User: The target is a DUF86 domain-containing protein from Thermococcus, possibly a single domain of it. What site does my 84-residue minibinder cover?

Target: MKVRELLEILDETIAAVRIAIVSNQQRALESPHTSYEFTQRAIELQEDLDDLLKARDLLTRLDPEDDVENHFSREELEKFLKLLELLQKADAHAY

Starting binder: SLQARRGRKAAEKFVAKNSPGQLPVFKTIVLPIKAILKVAGDKVDAAPEEVFSKEDKKELKAFFDEATATLDATEELTDERLAQ

Co-folded model of the target and the binder:
């Protein structure tokens, strides 16, 4: 996996988190009984977004053609890739 | 835990294998992966049980805990080596 491919996954994650922030803010306004829970989720997602944006800034300093495998064990990358596949499957139903 | 011990051993092998010049690049890559894993954990927790059963969530969280422990241990050992 190239650094540019990890950046693509990161950008997709950022976009999904931005949508999820708005969605939870909307649900908080529409659901008085669960408004606190949706508001707290939006706050946590904003913190995630801030972390993702910091990580993006650092990642863009690397050579986009560098191999991520040079810096991780193959087992760690395989677990990470498997998790991403499962989450892509879940995105149609959650967040 | 078993995941933490396995993660630390993998991290020690990785750090010993790499030159000091490669360790700052590793730290830069670890941060986006950790941030994505945190978001992934939040997605698993929020998913309806129709997508991920309670048992599926436990298995996915075990994958998370091992991957996170490996990255945390690797980052810690990298910091120690760079401080020398």
């Amino acid at each position: 996996m190239k650094v540019r491919e990890l950046l693509e996954i990161l950008d997709e994650t950022i976009a999904a988190v931005r949508i999820a922030i708005v969605s939870n803010q909307q649900r908080a306004l529409e659901s008085p009984h669960t408004s606190y829970e949706f508001t707290q989720r939006a706050i946590e997602l904003q913190e995630d977004l801030d972390d993702l944006l910091k990580a993006r800034d650092l990642l863009t300093r690397l050579d986009p053609e560098d191999d991520v495998e040079n810096h991780f064990s193959r087992e760690e990358l395989e677990k990470f890739l498997k998790l991403l596949e499962l989450l892509q499957k879940a995105d149609a139903h959650a967040y | 835990s078993l995941q933490a011990r396995r993660g630390r051993k993998a991290a020690e092998k990785f750090v010993a294998k790499n030159s000091p010049g490669q360790l700052p690049v590793f730290k830069t890559i670890v941060l986006p992966i950790k941030a994505i894993l945190k978001v992934a954990g939040d997605k698993v927790d929020a998913a309806p049980e129709e997508v991920f059963s309670k048992e599926d969530k436990k298995e996915l969280k075990a994958f998370f805990d091992e991957a996170t422990a490996t990255l945390d241990a690797t980052e810690e050992l990298t910091d120690e080596r760079l401080a020398q």

Reply: A mostly helical surface, with hydrophobic target residues such as L10, F72 and F80, plus H71 and the acidic D48. Binder helix 2 makes most of the contacts. The structures and binding changes here are all computed predictions, not laboratory measurements.

User: Taking that as the template, what does E66A/T70A do?

Reply: Predicted affinity is lower. In helix 3, binder E66 forms a salt bridge with target K79, and T70 touches target E76. Alanines plausibly give up both, but the variant's pose is too uncertain to tell.

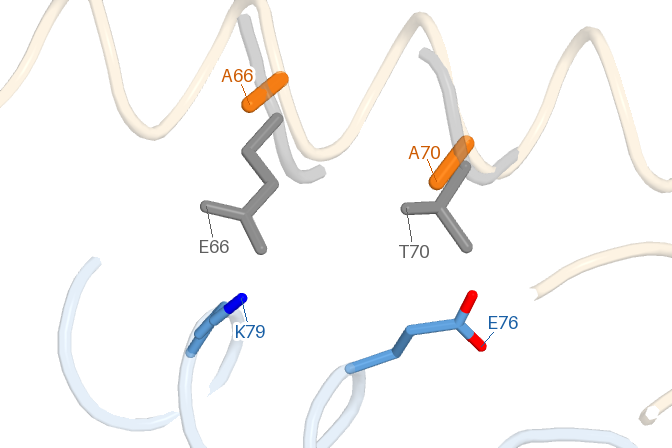
E66A/T70A laid onto the earlier pose, with old side chains gray, new ones orange, and target E76 and K79 blue. These views use one predicted model apiece and draw its polar contacts as dashes; the text follows the consensus of the predictions, so the two can differ.

User: And F14I?

Reply: It ranks far better and becomes the template. In helix 1, phenylalanine meets target H71, whereas isoleucine reaches F72, E76 and F80. Binder N18 also gains hydrogen bonds to target H71, suggesting that the smaller, branched side chain lets this region settle closer.

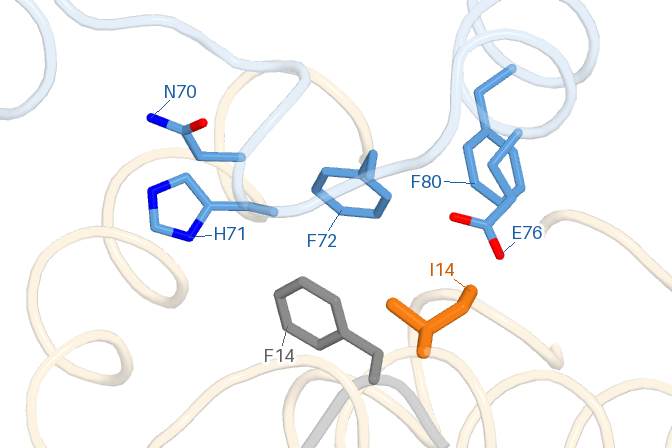
F14I beside target H71, F72, E76 and F80.

User: What about P32T/F64I?

Reply: Predicted affinity is higher, and both mutations are kept. Binder position 32 trades target A55 and L59 for L6 while retaining L10; position 64 stays against target L83. Removing proline may steady helix 2, though the two effects cannot be separated.

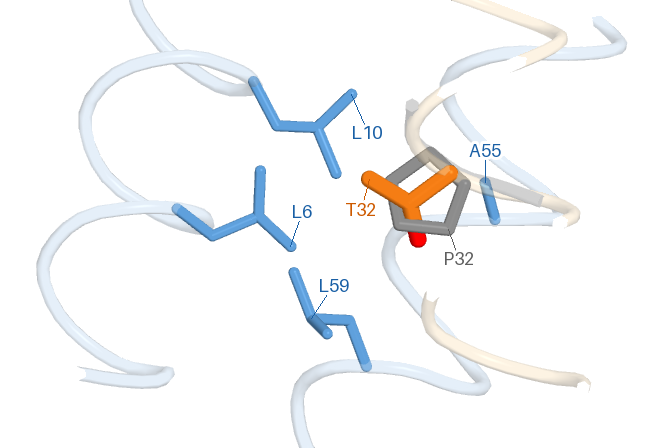
P32T among target L6, L10, A55 and L59.

User: How does D42R/D56E fare?

Reply: It ranks about the same, so the template stands. Arginine replaces a negative charge near target E44 and D48 with salt bridges to both, but a backbone hydrogen bond to target R41 disappears, perhaps offsetting that. Binder position 56 makes no steady contact either way.

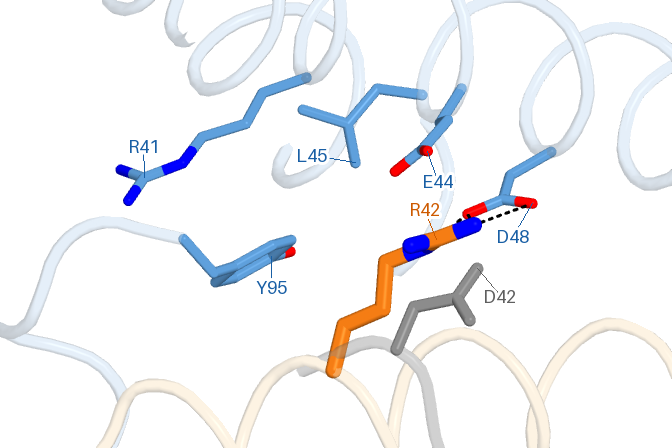
D42R near target R41, E44 and D48.

User: I29L/V39M?

Reply: This variant comes out behind in the prediction. Binder L29 keeps isoleucine's partners, target V68, H71 and F72, while M39 loses target L52. Binder I36 also leaves target F80, so helix 2 may sit less snugly.

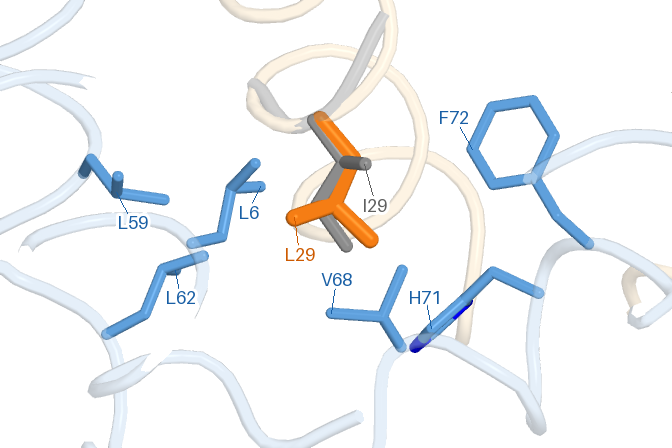
I29L beside target V68, H71 and F72.

User: What happens with N18E/I36S/D42V?

Reply: Predicted affinity is far lower, and the pose shifts. Binder E18 loses the hydrogen bond to target H71's backbone, S36 exchanges target L10 and F80 for L84, and V42 has no steady partner. A small polar serine in a hydrophobic patch is one plausible cost.

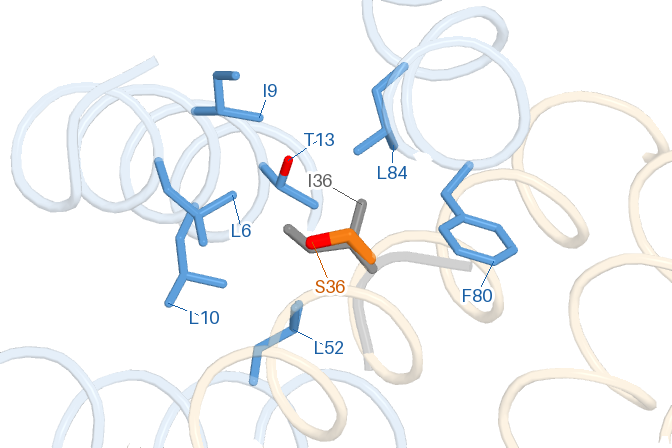
I36S among target L10, F80 and L84.

User: And A46R/L60E/F63L?

Reply: It ranks far worse, again with a shifted pose. Where alanine touched target R41, arginine brings positive charge near R27 and R41, probably causing repulsion. Binder positions 60 and 63 both move from target L83 to L86.

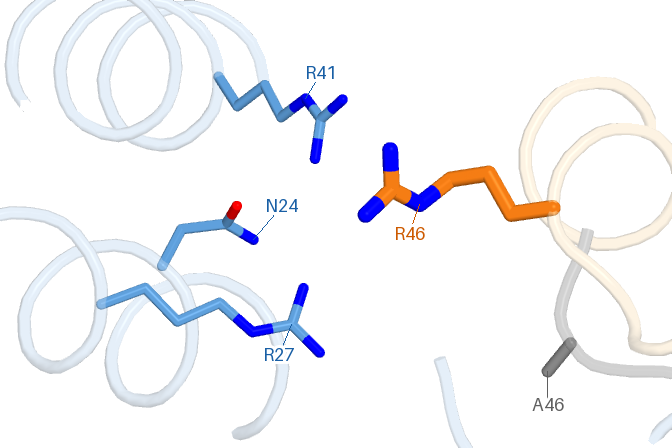
A46R near target N24, R27 and R41, with the old binder laid onto the new pose.

User: T28W/I29L/I33W?

Reply: This falls far behind in the prediction. Binder W28 and L29 reach target R61 and L62 respectively, and W33 adds target L6, L77 and L84. However, binder I36 loses target L10 and F80, so the bulky rings may displace their neighbor.

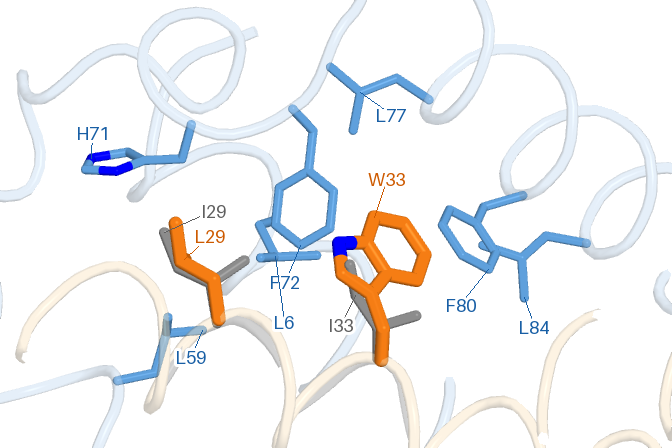
I29L/I33W among target L6, H71, F72, L77, F80 and L84.

User: What does F26L/D42R/A67L do?

Reply: It comes out ahead in the prediction and becomes the template. Binder L26 only grazes target H71 and F72, where phenylalanine rested. R42 pairs with target E44 and D48, and L67 reaches target K79, which alanine did not. Binder K17 gains hydrogen bonds to the target backbone at E69 and F72. Since D42R brought no gain alongside D56E, the salt bridges cannot take sole credit.

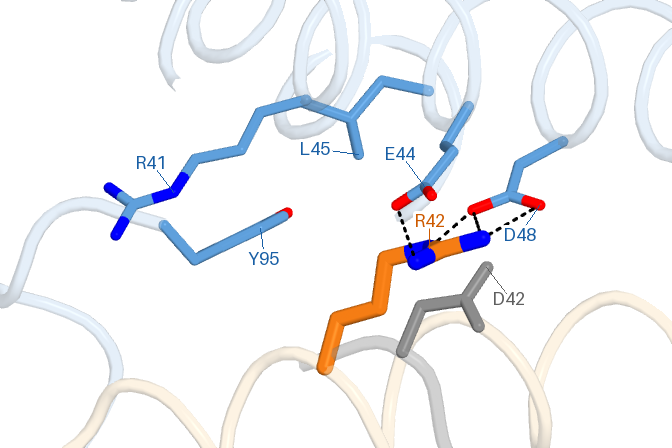
D42R beside target R41, E44 and D48.

User: How about L26W/L60I?

Reply: Predicted affinity is far lower. Binder W26 leans on target H71, and I60 gives up target L86. Binder I14 loses target F72 and S73, suggesting that tryptophan may crowd helix 1 away.

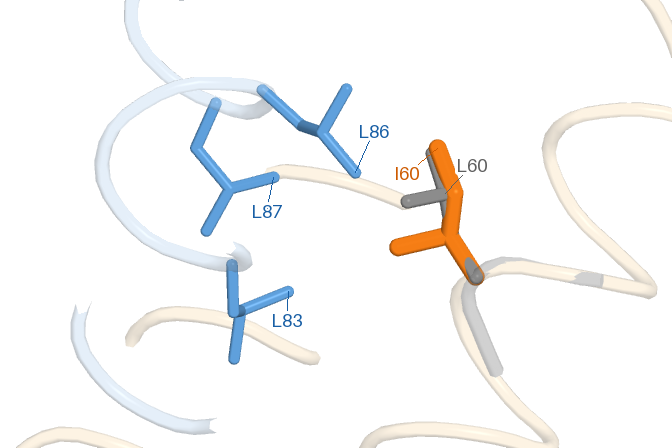
L60I near target L83, L86 and L87.

User: I14L/Q22N?

Reply: The ranking is essentially unchanged, so neither is kept. Binder position 14 still meets target F72 and S73, and position 22 still meets target H71, as suits such conservative swaps.

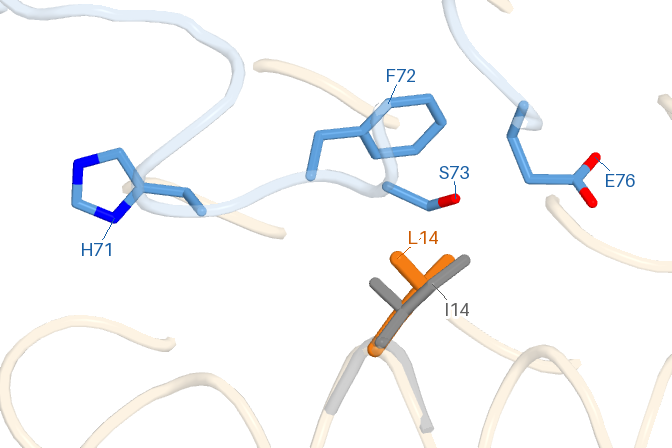
I14L beside target H71, F72 and S73.

User: And V25I/I64A/L67F?

Reply: It ranks worse. Binder I25 retains target L62 and H71, A64 hardly reaches target L83, and F67 exchanges target K79 for F72, E76, F80 and L83. Farther away, binder V39 and A46 lose target Y95, which may help outweigh the ring's gains.

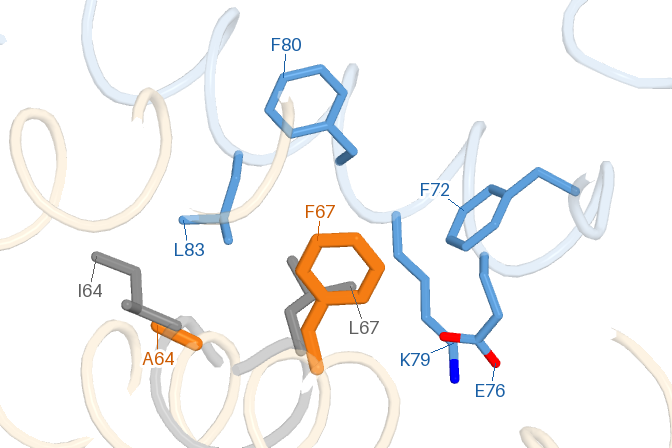
I64A/L67F near target F72, K79, F80 and L83.

User: What about T70V alone?

Reply: Predicted affinity is lower. Threonine touches target E76, while the similarly sized valine finds no steady partner here. That lost contact may be the cost.

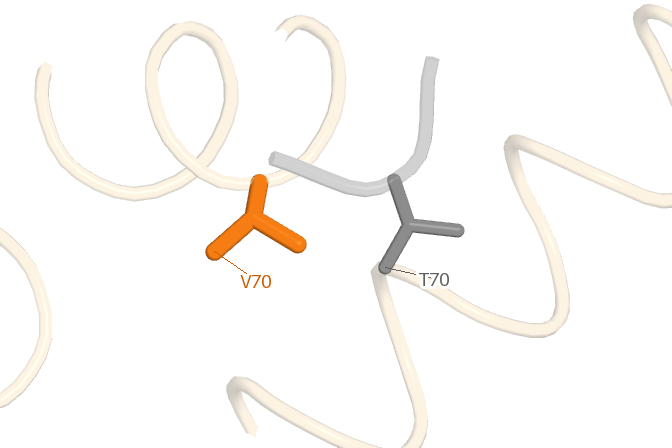
T70V, with the old binder laid onto the new pose and no target residue close enough to draw.

User: And V25T/F63K/T70V?

Reply: It comes out level in the prediction, leaving the template in place. Binder T25 keeps target L62 and H71, while K63 loses target K79 and L83. This time V70 does touch target E76, so that contact apparently needs no hydroxyl.

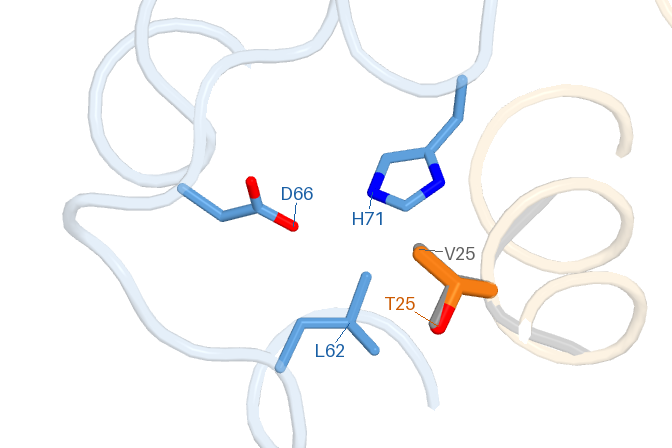
V25T near target L62, D66 and H71.

User: I36V?

Reply: Predicted affinity is about the same, and isoleucine stays. Valine retains target L10 and F80 and swaps I9 for T13. A slightly smaller hydrophobic side chain seems sufficient.

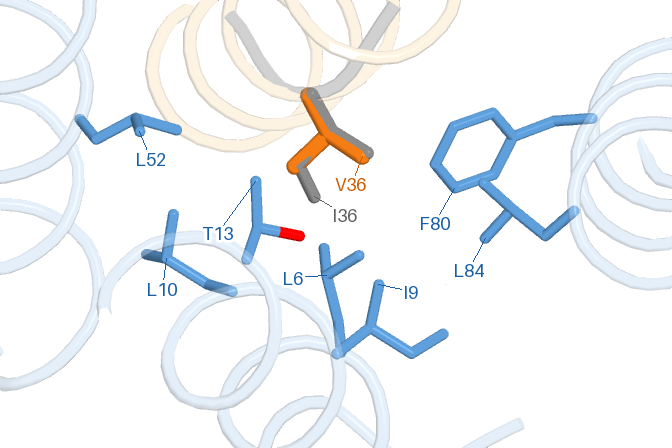
I36V among target I9, L10, T13 and F80.

User: How does L37F/K38R/V51W do?

Reply: It ranks worse. Binder F37 adds target L83, and R38 moves the salt bridge from target D48 to D51. Binder V51 lay against target K89, A90 and H93, but tryptophan only brushes A90. Neighboring loop contacts also vanish, hinting that the ring fits poorly.

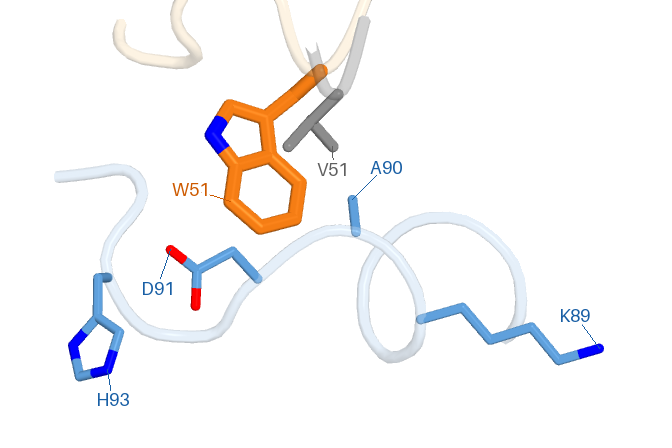
V51W near target K89, A90 and H93.

User: T32V/K58A/L71A?

Reply: It roughly ties in the prediction and is not carried forward. Binder V32 adds target A55 and L59, A71 loses target F72, and position 58 still has no steady partner. Gain and loss may cancel.

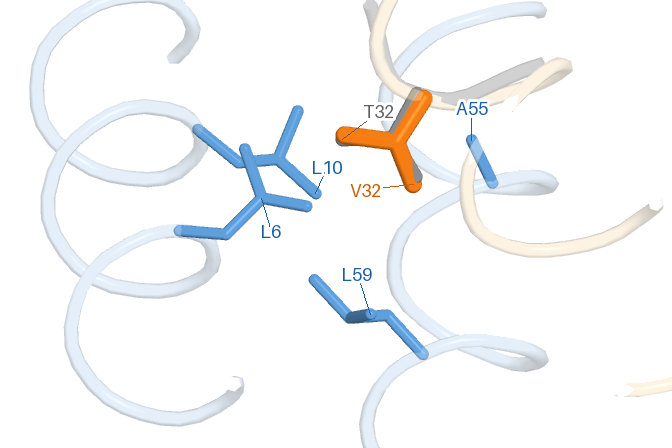
T32V among target L6, L10, A55 and L59.

User: What about L26Q/T32Y?

Reply: This variant comes out behind in the prediction. Binder Q26 touches target H71, while Y32 adds target L59, F80 and a hydrogen bond to L6's backbone. Binder N18, though, loses its hydrogen bond to target H71's side chain, so the new contacts may disturb better ones.

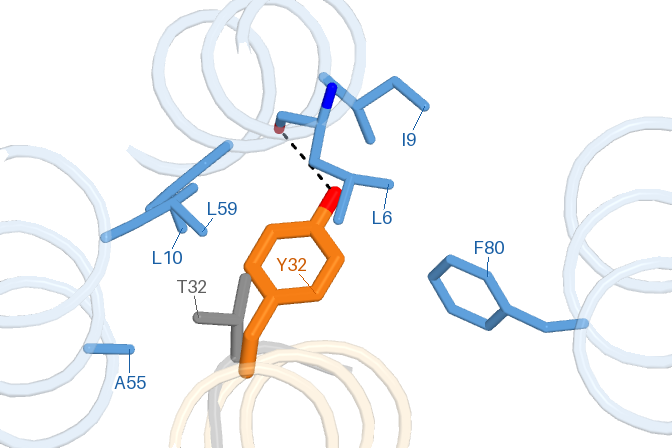
T32Y among target L6, L10, L59 and F80.

User: And V51A/L71M?

Reply: Predicted affinity holds steady, and the template stays. Binder M71 keeps target F72. A51 loses target K89 and H93 and just skims A90; the contacts do not explain why this costs so little.

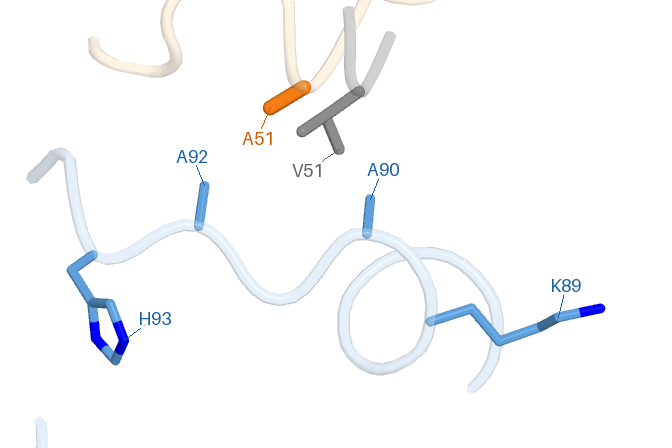
V51A near target K89, A90 and H93.

User: Which design ranks best overall?

Reply: The one carrying F14I/F26L/P32T/D42R/F64I/A67L. Its predicted affinity is far higher than the starting binder's, and its interface is modelled with confidence.

Sequence: SLQARRGRKAAEKIVAKNSPGQLPVLKTIVLTIKAILKVAGRKVDAAPEEVFSKEDKKELKAFIDELTATLDATEELTDERLAQ

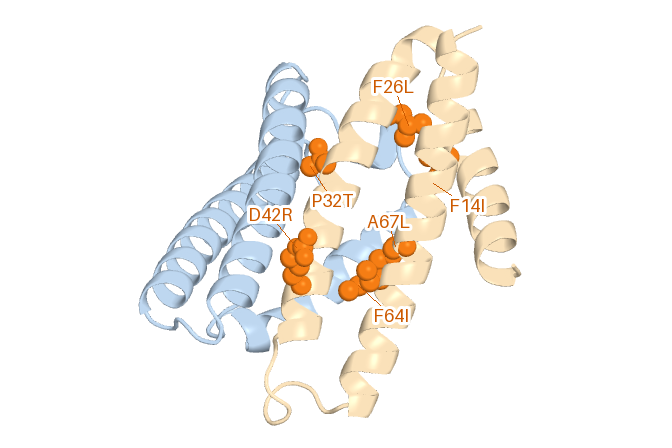
The whole final complex, with the target pale blue, the binder pale orange and mutated side chains as orange spheres.

User: What does this target want from a binder?

Reply: The predictions favor an aliphatic side chain, isoleucine or leucine, at binder position 14 against target F72, with binder K17 and N18 hydrogen bonding nearby. Helix 2 carries the core: modest hydrophobic residues at 29, 33, 36 and 39 cover target F72, F80, L10 and V17, with threonine or valine at binder position 32.

Binder K38, R42 and K43 complement target D48, E44 and D91, although arginine's own benefit is unproven. In helix 3, the favored design sets I64 and L67 against target L83 and K79, and keeps binder T70 touching target E76.

The predictions disfavor variants with large aromatics at binder positions 28, 32, 33 or 51, tryptophan at 26, serine at 36, or arginine at 46 facing the target's arginines. Each of these comes with other mutations, so the individual blame is an inference.